The target is ADP-ribosyl cyclase from Eubacteriales, possibly a single domain of it.

Target sequence: MKVGDYSKMASYFDTSSPVDSAVFWSGNKEGAAVYANSVGGTIMEQTPGGQVFDNWRGLQGMYPEWDMGITPQKPIWTALSSQYAEGASGNVTYAVKEGYANPKSVWKTVEFPILKDLQDDGIVTNITTHVIKE

Starting nanobody (VHH) binder, numbered sequentially along the chain: EVQLVESGGGLVQPGGSLRLSCAASGFSSFSHSRIGWVRRAPGKGEELVAYITPFFGRTDYADSVKGRFTISADISKNTAYLQMNSLRVEDTAVYYCAKGYPFRGPPFQHWGQGTLVTVSS

Computed backbone of the complex, before any changes:
């Protein structure tokens, strides 16, 4: 399956979020989910589409054309992450594990560039960093 | 500020070719943007000619240009191209480069100034 096909496939997953609610994360998904819950927000994996995708990834061995086996940033995961970022509005939060440093993370390479452009367009009002300790 | 600078327009005979370029700057997500070409002929409305999402390689074309035009992008140069072959008089228009978000409803939010393409004998 070509990279463009993963973009089309991502559009079938509802990763939308309410205004002021989108949380992005690196390094600690569970800590990010706890943080998001505490502030009435969401992470992508808690959206209807994110939950369907996580269940679908459990079955991806039956559809090898959906898993390229290279990195989590390339095929459908990258497309869902860019879709999730584009759907964000208002105040958004980056919940990052203390000491996390990866210049090739989906956050650095996909999500933040999109959010910055949405901010310049007035759709995102603020991008806040929350450090997850422990 | 988003800037989209078109180049490569001009006068060409029917059956000829032109390559349009759109140099993009002032934004961070070129590779994950929708970059497209919209044309406006005299006395007519706008027509979406083609678009590309550079990272995904997803393209689409108006039926009127399929098989004759090819859109491409060079992410390292933040530049999109429209190769126009087998040009017809009906392709005469001002061609605008445009930028939008692949998953949002309105197709484009930012526009260039346009480049004129004239196809005549």
């Amino acid at each position: 399956m070509k990279v463009g096909d993963y973009s089309k496939m991502a559009s079938y997953f509802d990763t939308s979020s309410p205004v002021d609610s989108a949380v992005f994360w690196s390094g600690n998904k569970e800590g990010a989910a706890v943080y998001a819950n505490s502030v009435g927000g969401t992470i992508m994996e808690q959206t209807p589409g994110g939950q369907v995708f996580d269940n679908w990834r459990g079955l991806q061995g039956m559809y090898p054309e959906w898993d390229m086996g290279i990195t989590p940033q390339k095929p459908i995961w990258t497309a869902l992450s860019s879709q999730y970022a584009e759907g964000a509005s208002g105040n958004v939060t980056y919940a990052v594990k203390e000491g996390y440093a990866n210049p090739k993370s989906v956050w650095k390479t996909v999500e933040f560039p999109i959010l910055k452009d949405l901010q310049d367009d007035g759709i995102v009002t603020n991008i806040t960093t929350h450090v997850i300790k422990e | 500020e988003v800037q989209l600078v078109e180049s490569g327009g001009g006068l060409v005979q029917p059956g000829g070719s032109l390559r349009l370029s759109c140099a993009a700057s002032g934004f961070s997500s070129f590779s994950h943007s929708r970059i497209g070409w919209v044309r406006r002929a005299p006395g007519k409305g706008e027509e979406l000619v083609a678009y590309i999402t550079p990272f995904f390689g997803r393209t689409d074309y108006a039926d009127s240009v399929k098989g004759r035009f090819t859109i491409s992008a060079d992410i390292s140069k933040n530049t999109a191209y429209l190769q126009m072959n087998s040009l017809r008089v009906e392709d005469t228009a001002v061609y605008y480069c445009a930028k939008g978000y692949p998953f949002r409803g309105p197709p484009f939010q930012h526009w260039g100034q346009g480049t004129l393409v004239t196809v005549s004998s």

All structures and binding effects here are computed predictions, not experimental measurements.

## Variant 1

Q: The binder's Ser28 and Ser29 touch target Pro113 and hydrogen-bond to Asp117, while its Phe56 lies against target Val3, Ser7 and Ala79. What follows from Ser28 to Asp, Ser29 to Arg and Phe56 to Arg?

A: Predicted binding is far weaker than for the starting design, which remains the parent sequence. No reliable pose emerges. An acid near target Asp117, or a charge on a largely nonpolar patch, could be responsible.

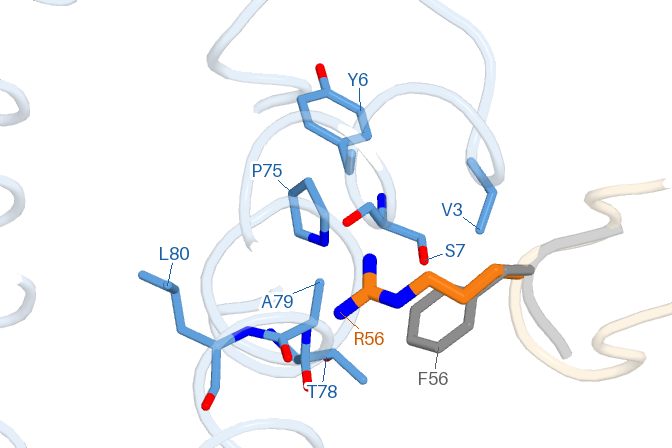
Phe56 to Arg, overlaid on the parent pose near target Val3, Ser7 and Ala79, with the old side chain gray, the new one orange and target residues blue. These views use one predicted model apiece and draw its polar contacts as dashes; only those that persist from model to model count as bonds in the text.

## Variant 2

Q: Ser28 to Thr and Ser29 to Gly alter the binder beside target Pro113 and Asp117. What if they come with Phe55 to Leu, which touches target Val3 and Thr78, and Phe103 to Val, which touches target Ser82, Gln83 and Glu86?

A: The variant scores far below the parent sequence, and the model cannot place it with confidence. Losing both aromatic rings may leave too little surface against the target's helices.

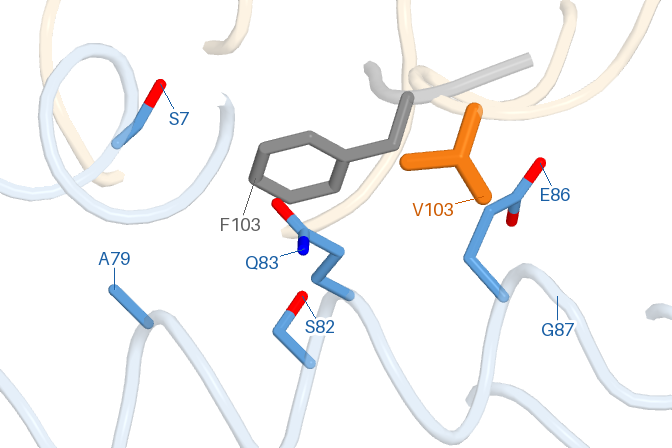
Phe103 to Val, with target Ser82, Gln83 and Glu86.

## Variant 3

Q: In the binder's CDR1 loop, Ser29 rests on target Pro113 and Ile114 and bonds to Asp117 through both backbone and side chain. What does Ser29 to Ile do alone?

A: It weakens predicted binding. Ile29 makes no lasting contact, and neighboring Ser28 loses its hold too, although binder His32 gains a bond to target Glu86. A small hydroxyl-bearing residue probably seats this loop better than a branched hydrocarbon does.

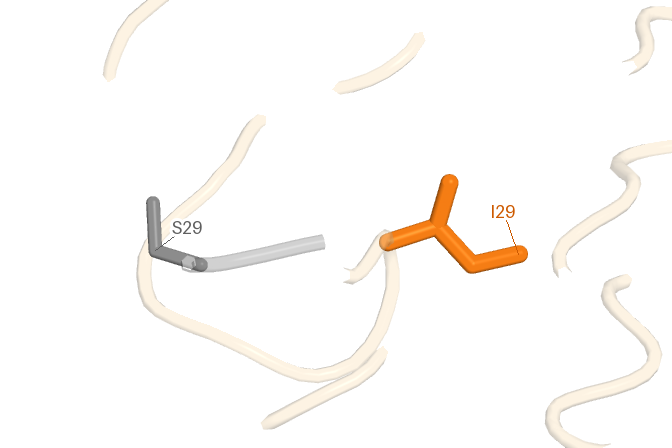
Ser29 to Ile, with the parent binder overlaid on the variant's pose.

## Variant 4

Q: Binder Phe103, in CDR3, lies along target Ser82, Gln83 and Glu86. How does adding a hydroxyl, Phe103 to Tyr, affect the design?

A: Predicted binding is stronger, and this becomes the parent sequence. Tyr103 stays against target Gln83 and Glu86, reaches Ser11, and hydrogen-bonds to the side chain and backbone of Ser7. The gain plausibly comes from keeping the ring while offering a polar tip to a second helix.

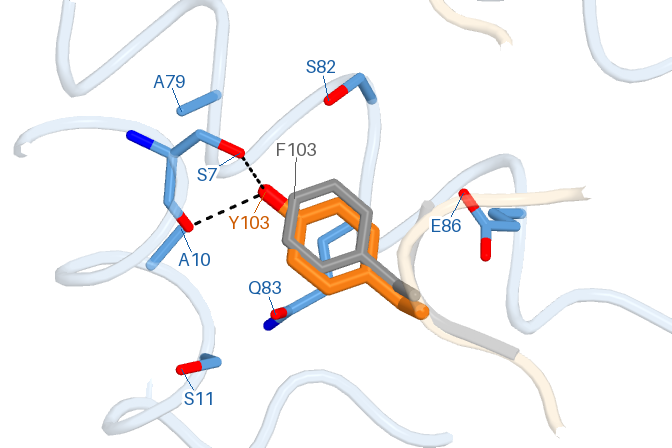
Phe103 to Tyr, with target Ser7, Ser11, Gln83 and Glu86.

## Variant 5

Q: Binder Arg58 touches target Lys8, and the binder's Tyr101, Pro102 and Tyr103 all meet target Glu86, with Tyr101 also bonding to target Asp121. How does it fare with Arg58 to Gln, Tyr101 to Asp, Pro102 to Asp and Tyr103 to Glu?

A: By the model, it is far less likely to bind, and its pose is uncertain. The acidic target surface probably repels the new carboxylates, which also replace both tyrosine rings.

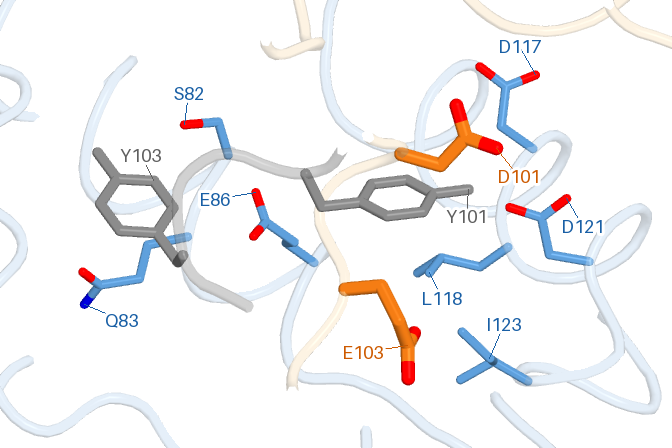
Tyr103 to Glu and Tyr101 to Asp, overlaid on the parent pose near target Glu86, Asp117 and Asp121.

## Variant 6

Q: The binder's Ser28 touches target Pro113, its Arg58 touches Lys8, its Pro102 grazes Glu86 and its Tyr103 bonds to Ser7. What comes of Ser28 to Thr, Arg58 to Glu, Pro102 to Arg and Tyr103 to Phe?

A: The variant scores about level with the parent sequence, which is kept. Phe103 cannot bond to target Ser7, but binder Glu58 and Arg102 now do, and Thr28 adds a side-chain bond to target Asp117. These gains may offset the missing hydroxyl.

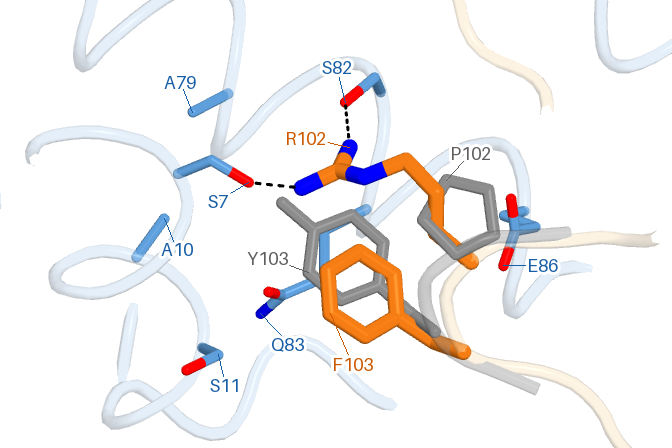
Tyr103 to Phe and Pro102 to Arg, with target Ser7, Ser82 and Glu86.

## Variant 7

Q: Binder Tyr103 spans from target Ser7 and Ser11 to Gln83 and Glu86. What is the effect of Tyr103 to Val?

A: Predicted binding becomes much weaker. Val103 touches only target Glu86 and loses even the backbone hydrogen bond to it. Since both Phe and Tyr are tolerated here, the position seems to need the reach of an aromatic ring.

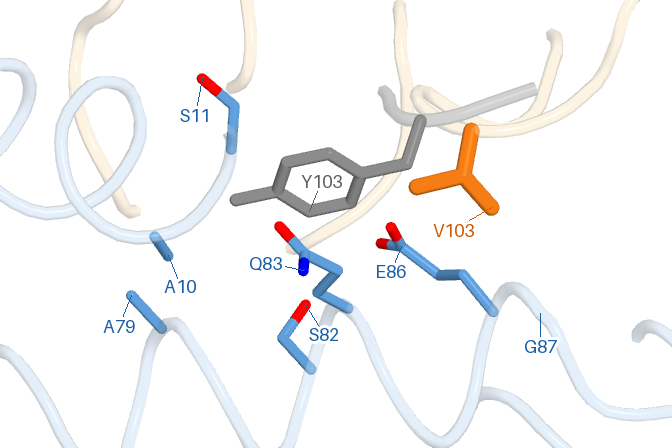
Tyr103 to Val, with target Ser11, Gln83 and Glu86.

## Variant 8

Q: Binder Phe27 and Lys99 skim target Asp117, binder Phe55 rests on target Thr78, and binder Arg104 bonds to target Glu86 and touches Ile123. What happens with Phe27 to Met, Phe55 to Tyr, Lys99 to Asp and Arg104 to Ser?

A: This combination scores far below the parent sequence, with no dependable pose. Removing two positive charges and adding a negative one likely suits the acidic site poorly, though no substitution is tested separately.

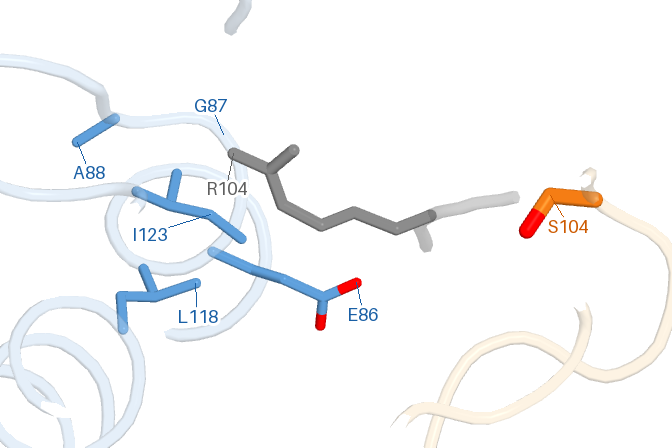
Arg104 to Ser, overlaid on the parent pose near target Glu86 and Ile123.

## Variant 9

Q: The binder's Phe27 brushes target Asp117, its His32 meets Val110 and Ile114, its Phe56 covers Thr78 and Ala79, and its Tyr101 holds Asp117, Leu118 and Asp121. How do Phe27 to Arg, His32 to Leu, Phe56 to Trp and Tyr101 to His compare?

A: The model finds binding far less likely and settles on no clear arrangement. All three binding loops change together, so the cause stays open.

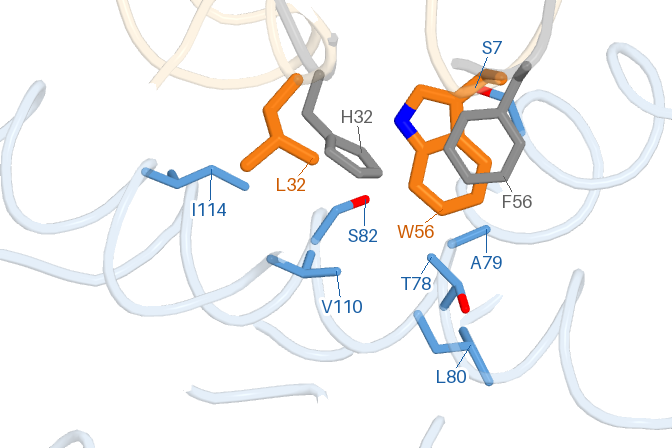
Phe56 to Trp and His32 to Leu, overlaid on the parent pose near target Thr78, Ala79, Val110 and Ile114.

## Variant 10

Q: Binder Phe56 sits against target Val3 and Ala79, while binder Tyr101, Tyr103 and Arg104 surround target Glu86. What results from Phe56 to Tyr, Tyr101 to His, Tyr103 to Asp and Arg104 to Asn?

A: Predicted binding is far weaker, and the contacts cannot be read reliably. CDR3 loses bulk and turns more negative beside a target glutamate, either of which could hurt.

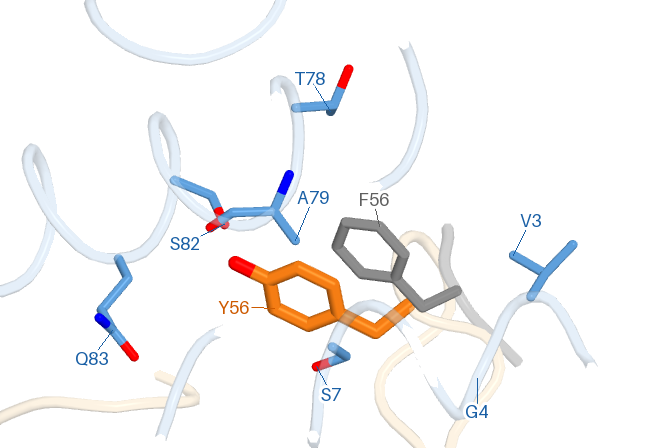
Phe56 to Tyr, overlaid on the parent pose near target Val3, Ser7, Thr78 and Ala79.

## Variant 11

Q: Suppose only those CDR3 residues around target Glu86 change, as Tyr101 to His, Tyr103 to Gln and Arg104 to Asp. Where does the variant score?

A: It lands far below the parent sequence and lacks a trustworthy pose. The replacements can all form hydrogen bonds, which suggests that polarity is not enough without suitable shape and charge.

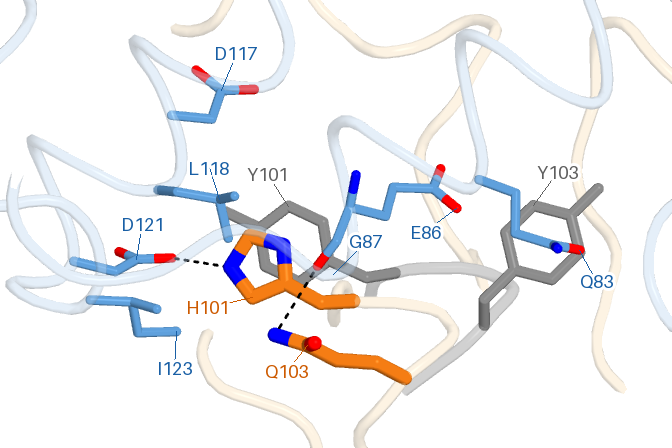
Tyr103 to Gln and Tyr101 to His, with target Gln83, Glu86, Asp117 and Asp121.

## Variant 12

Q: Binder Pro102 makes only glancing contact with target Glu86. What does Pro102 to Tyr change?

A: Predicted binding is essentially unchanged, so the parent sequence stays. Tyr102 touches target Ser7 and makes a backbone hydrogen bond to Glu86, plausibly using the amide hydrogen that proline lacks. Binder Tyr103 meanwhile gives up its bond to the target Ser7 side chain, so gains and losses may cancel.

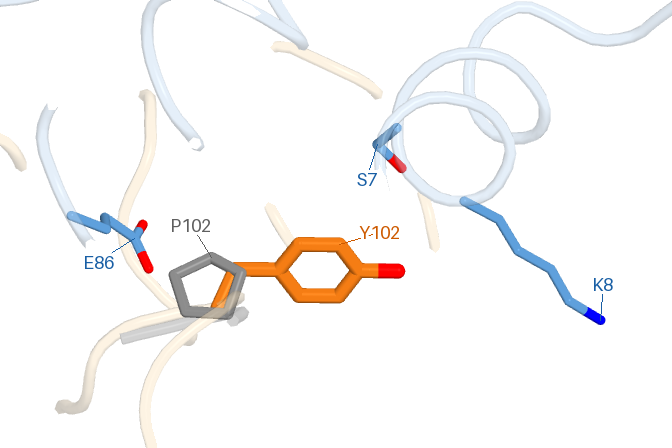
Pro102 to Tyr, with target Ser7, Lys8 and Glu86.

## Variant 13

Q: The binder's Ser28 meets target Pro113 and Asp117, its His32 meets Ser82, Val110 and Ile114, and its Phe56 meets Val3, Ser7, Thr78 and Ala79. What about Ser28 to Tyr, His32 to Phe and Phe56 to Leu?

A: The variant scores above the parent sequence and replaces it. Tyr28 spreads over target Pro113, Lys116 and Asp117, keeping its backbone bond, and Phe32 adds contact with target Thr78. Leu56 retains target Ser7 and Ala79 and pairs with the backbone of Tyr6. Broader nonpolar packing by CDR1 may explain the gain, which comes even though binder Tyr103 loses its bonds to target Ser7, but no single substitution can be credited.

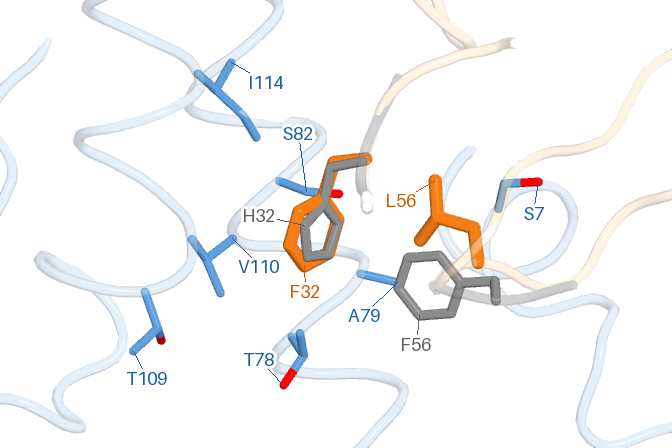
Phe56 to Leu and His32 to Phe, with target Thr78, Ala79, Val110 and Ile114.

## Variant 14

Q: Binder Phe32 lies on target Val110 and Ile114, binder Gly57 grazes target Gly4, and binder Tyr101 and Arg104 flank target Glu86. What do Phe32 to Ser, Gly57 to Thr, Tyr101 to Lys and Arg104 to Val produce?

A: They give much weaker predicted binding and no convincing pose. Although lysine complements the site's charge, that apparently cannot make up for losing two rings and the arginine.

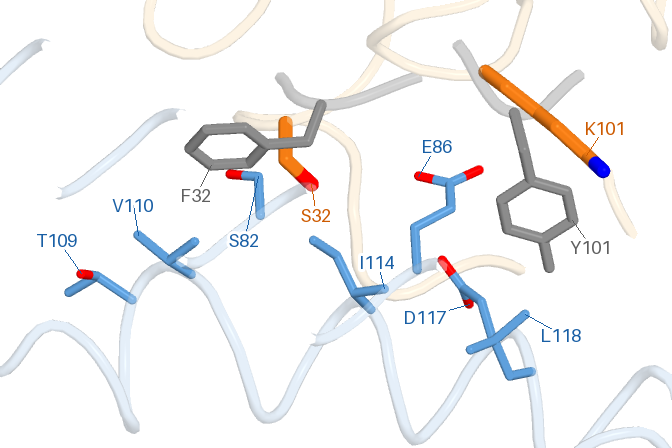
Phe32 to Ser and Tyr101 to Lys, with target Glu86, Val110, Ile114 and Asp117.

## Variant 15

Q: The binder's Tyr28 covers target Pro113 and Lys116, its Tyr101 bonds to Asp121, and its Arg104 bonds to the Glu86 backbone. How does the model judge Tyr28 to Ile, Tyr101 to His and Arg104 to Lys?

A: It rates the variant far less likely to bind and cannot position it reliably. Charge is largely preserved, so shape and hydrogen-bond geometry probably matter too. Histidine, for example, may be too short to make tyrosine's bonds.

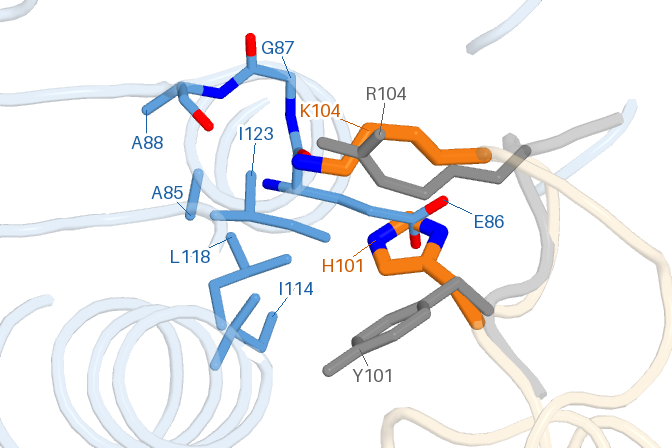
Arg104 to Lys and Tyr101 to His, overlaid on the parent pose near target Glu86, Leu118 and Ile123.

## Variant 16

Q: Binder Arg34 and Thr53 have no consistent target contact. The binder's Arg58 skims target Gly4, Asp5 and Ser7, and its Pro102 skims Glu86. What follows from Arg34 to Lys, Thr53 to Val, Arg58 to Leu and Pro102 to Tyr?

A: Predicted binding is stronger, and all four substitutions enter the parent sequence. Leu58 settles against target Gly4, Ser7 and Lys8, and the Tyr102 backbone bonds to target Glu86. Binder Lys99 gains a salt bridge to target Asp117, while Lys34 and Val53 stay off the interface. Pro102 to Tyr was neutral alone in an earlier parent, so leucine's closer fit is a plausible contributor, though indirect effects remain possible.

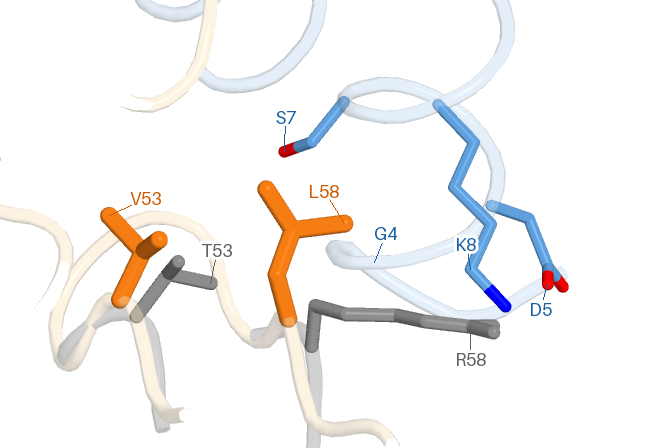
Arg58 to Leu and Thr53 to Val, with target Gly4, Asp5, Ser7 and Lys8.

## Variant 17

Q: The binder's Phe32 contacts target Thr78, Val110 and Ile114, its Leu58 contacts Gly4, Ser7 and Lys8, and its Lys99 pairs with Asp117. What happens with Phe32 to Val, Leu58 to Gln and Lys99 to His?

A: The result scores far below the parent sequence. Val32 no longer reaches target Thr78, Gln58 shifts to target Asp5 and Ser7, and His99 forms no salt bridge. Thinner packing and the lost charge pair may both contribute.

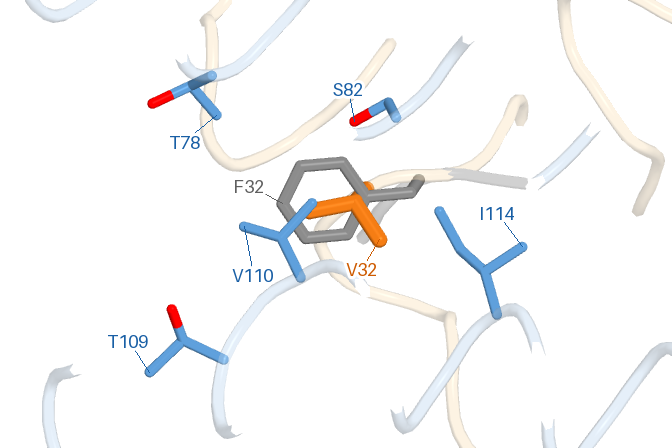
Phe32 to Val, with target Thr78, Val110 and Ile114.

## Variant 18

Q: Binder Ser33 only just reaches target Asp117. What is the effect of Ser33 to Arg?

A: Predicted binding is far weaker, and the parent sequence stands. Arg33 forms a salt bridge with target Asp117, but binder Lys99 loses its own, and binder Tyr101 stops packing there. The arginine seems to displace existing partners, so a new salt bridge need not be a net gain.

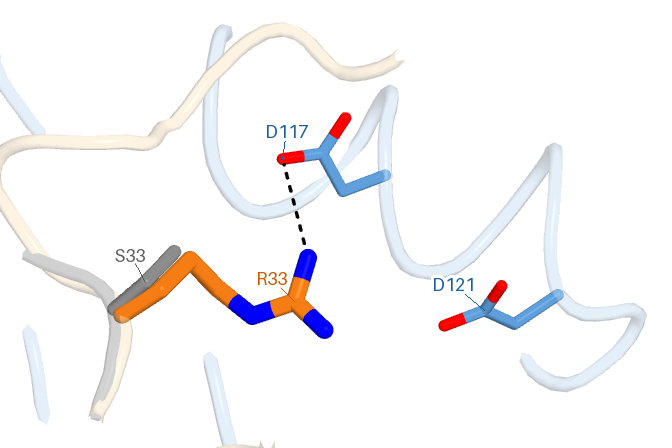
Ser33 to Arg, with target Asp117 and Asp121.

## What the predictions favor

The best design is variant 16, which scores far above the start. It carries Ser28 to Tyr, His32 to Phe, Arg34 to Lys, Thr53 to Val, Phe56 to Leu, Arg58 to Leu, Pro102 to Tyr and Phe103 to Tyr.

Final sequence: EVQLVESGGGLVQPGGSLRLSCAASGFYSFSFSKIGWVRRAPGKGEELVAYIVPFLGLTDYADSVKGRFTISADISKNTAYLQMNSLRVEDTAVYYCAKGYYYRGPPFQHWGQGTLVTVSS

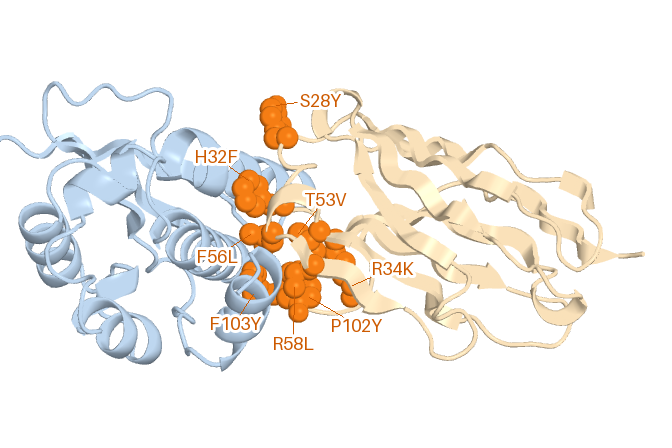
The final complex, with the target pale blue, the binder pale orange and side chains that differ from the start as orange spheres.

In CDR3, the predictions favor an aromatic residue at 103, preferably Tyr, between target Ser7 and Glu86. They also favor keeping binder Lys99, Tyr101 and Arg104 against the acidic surface of target Glu86, Asp117 and Asp121, although these positions change only in combinations. Position 102 is more permissive.

In CDR1, they favor a small hydrogen-bonding Ser29, with aromatic residues at 28 and 32 along the target helix bearing Val110, Pro113 and Ile114. In CDR2, nonpolar residues at 55, 56 and 58 suit target Thr78, Ala79 and the N-terminal helix. Apart from Ser29, these preferences also rest on grouped substitutions.

The predictions disfavor acidic residues in CDR3, a small side chain at 103, a bulky branched one at 29, and an arginine at 33 that competes for target Asp117.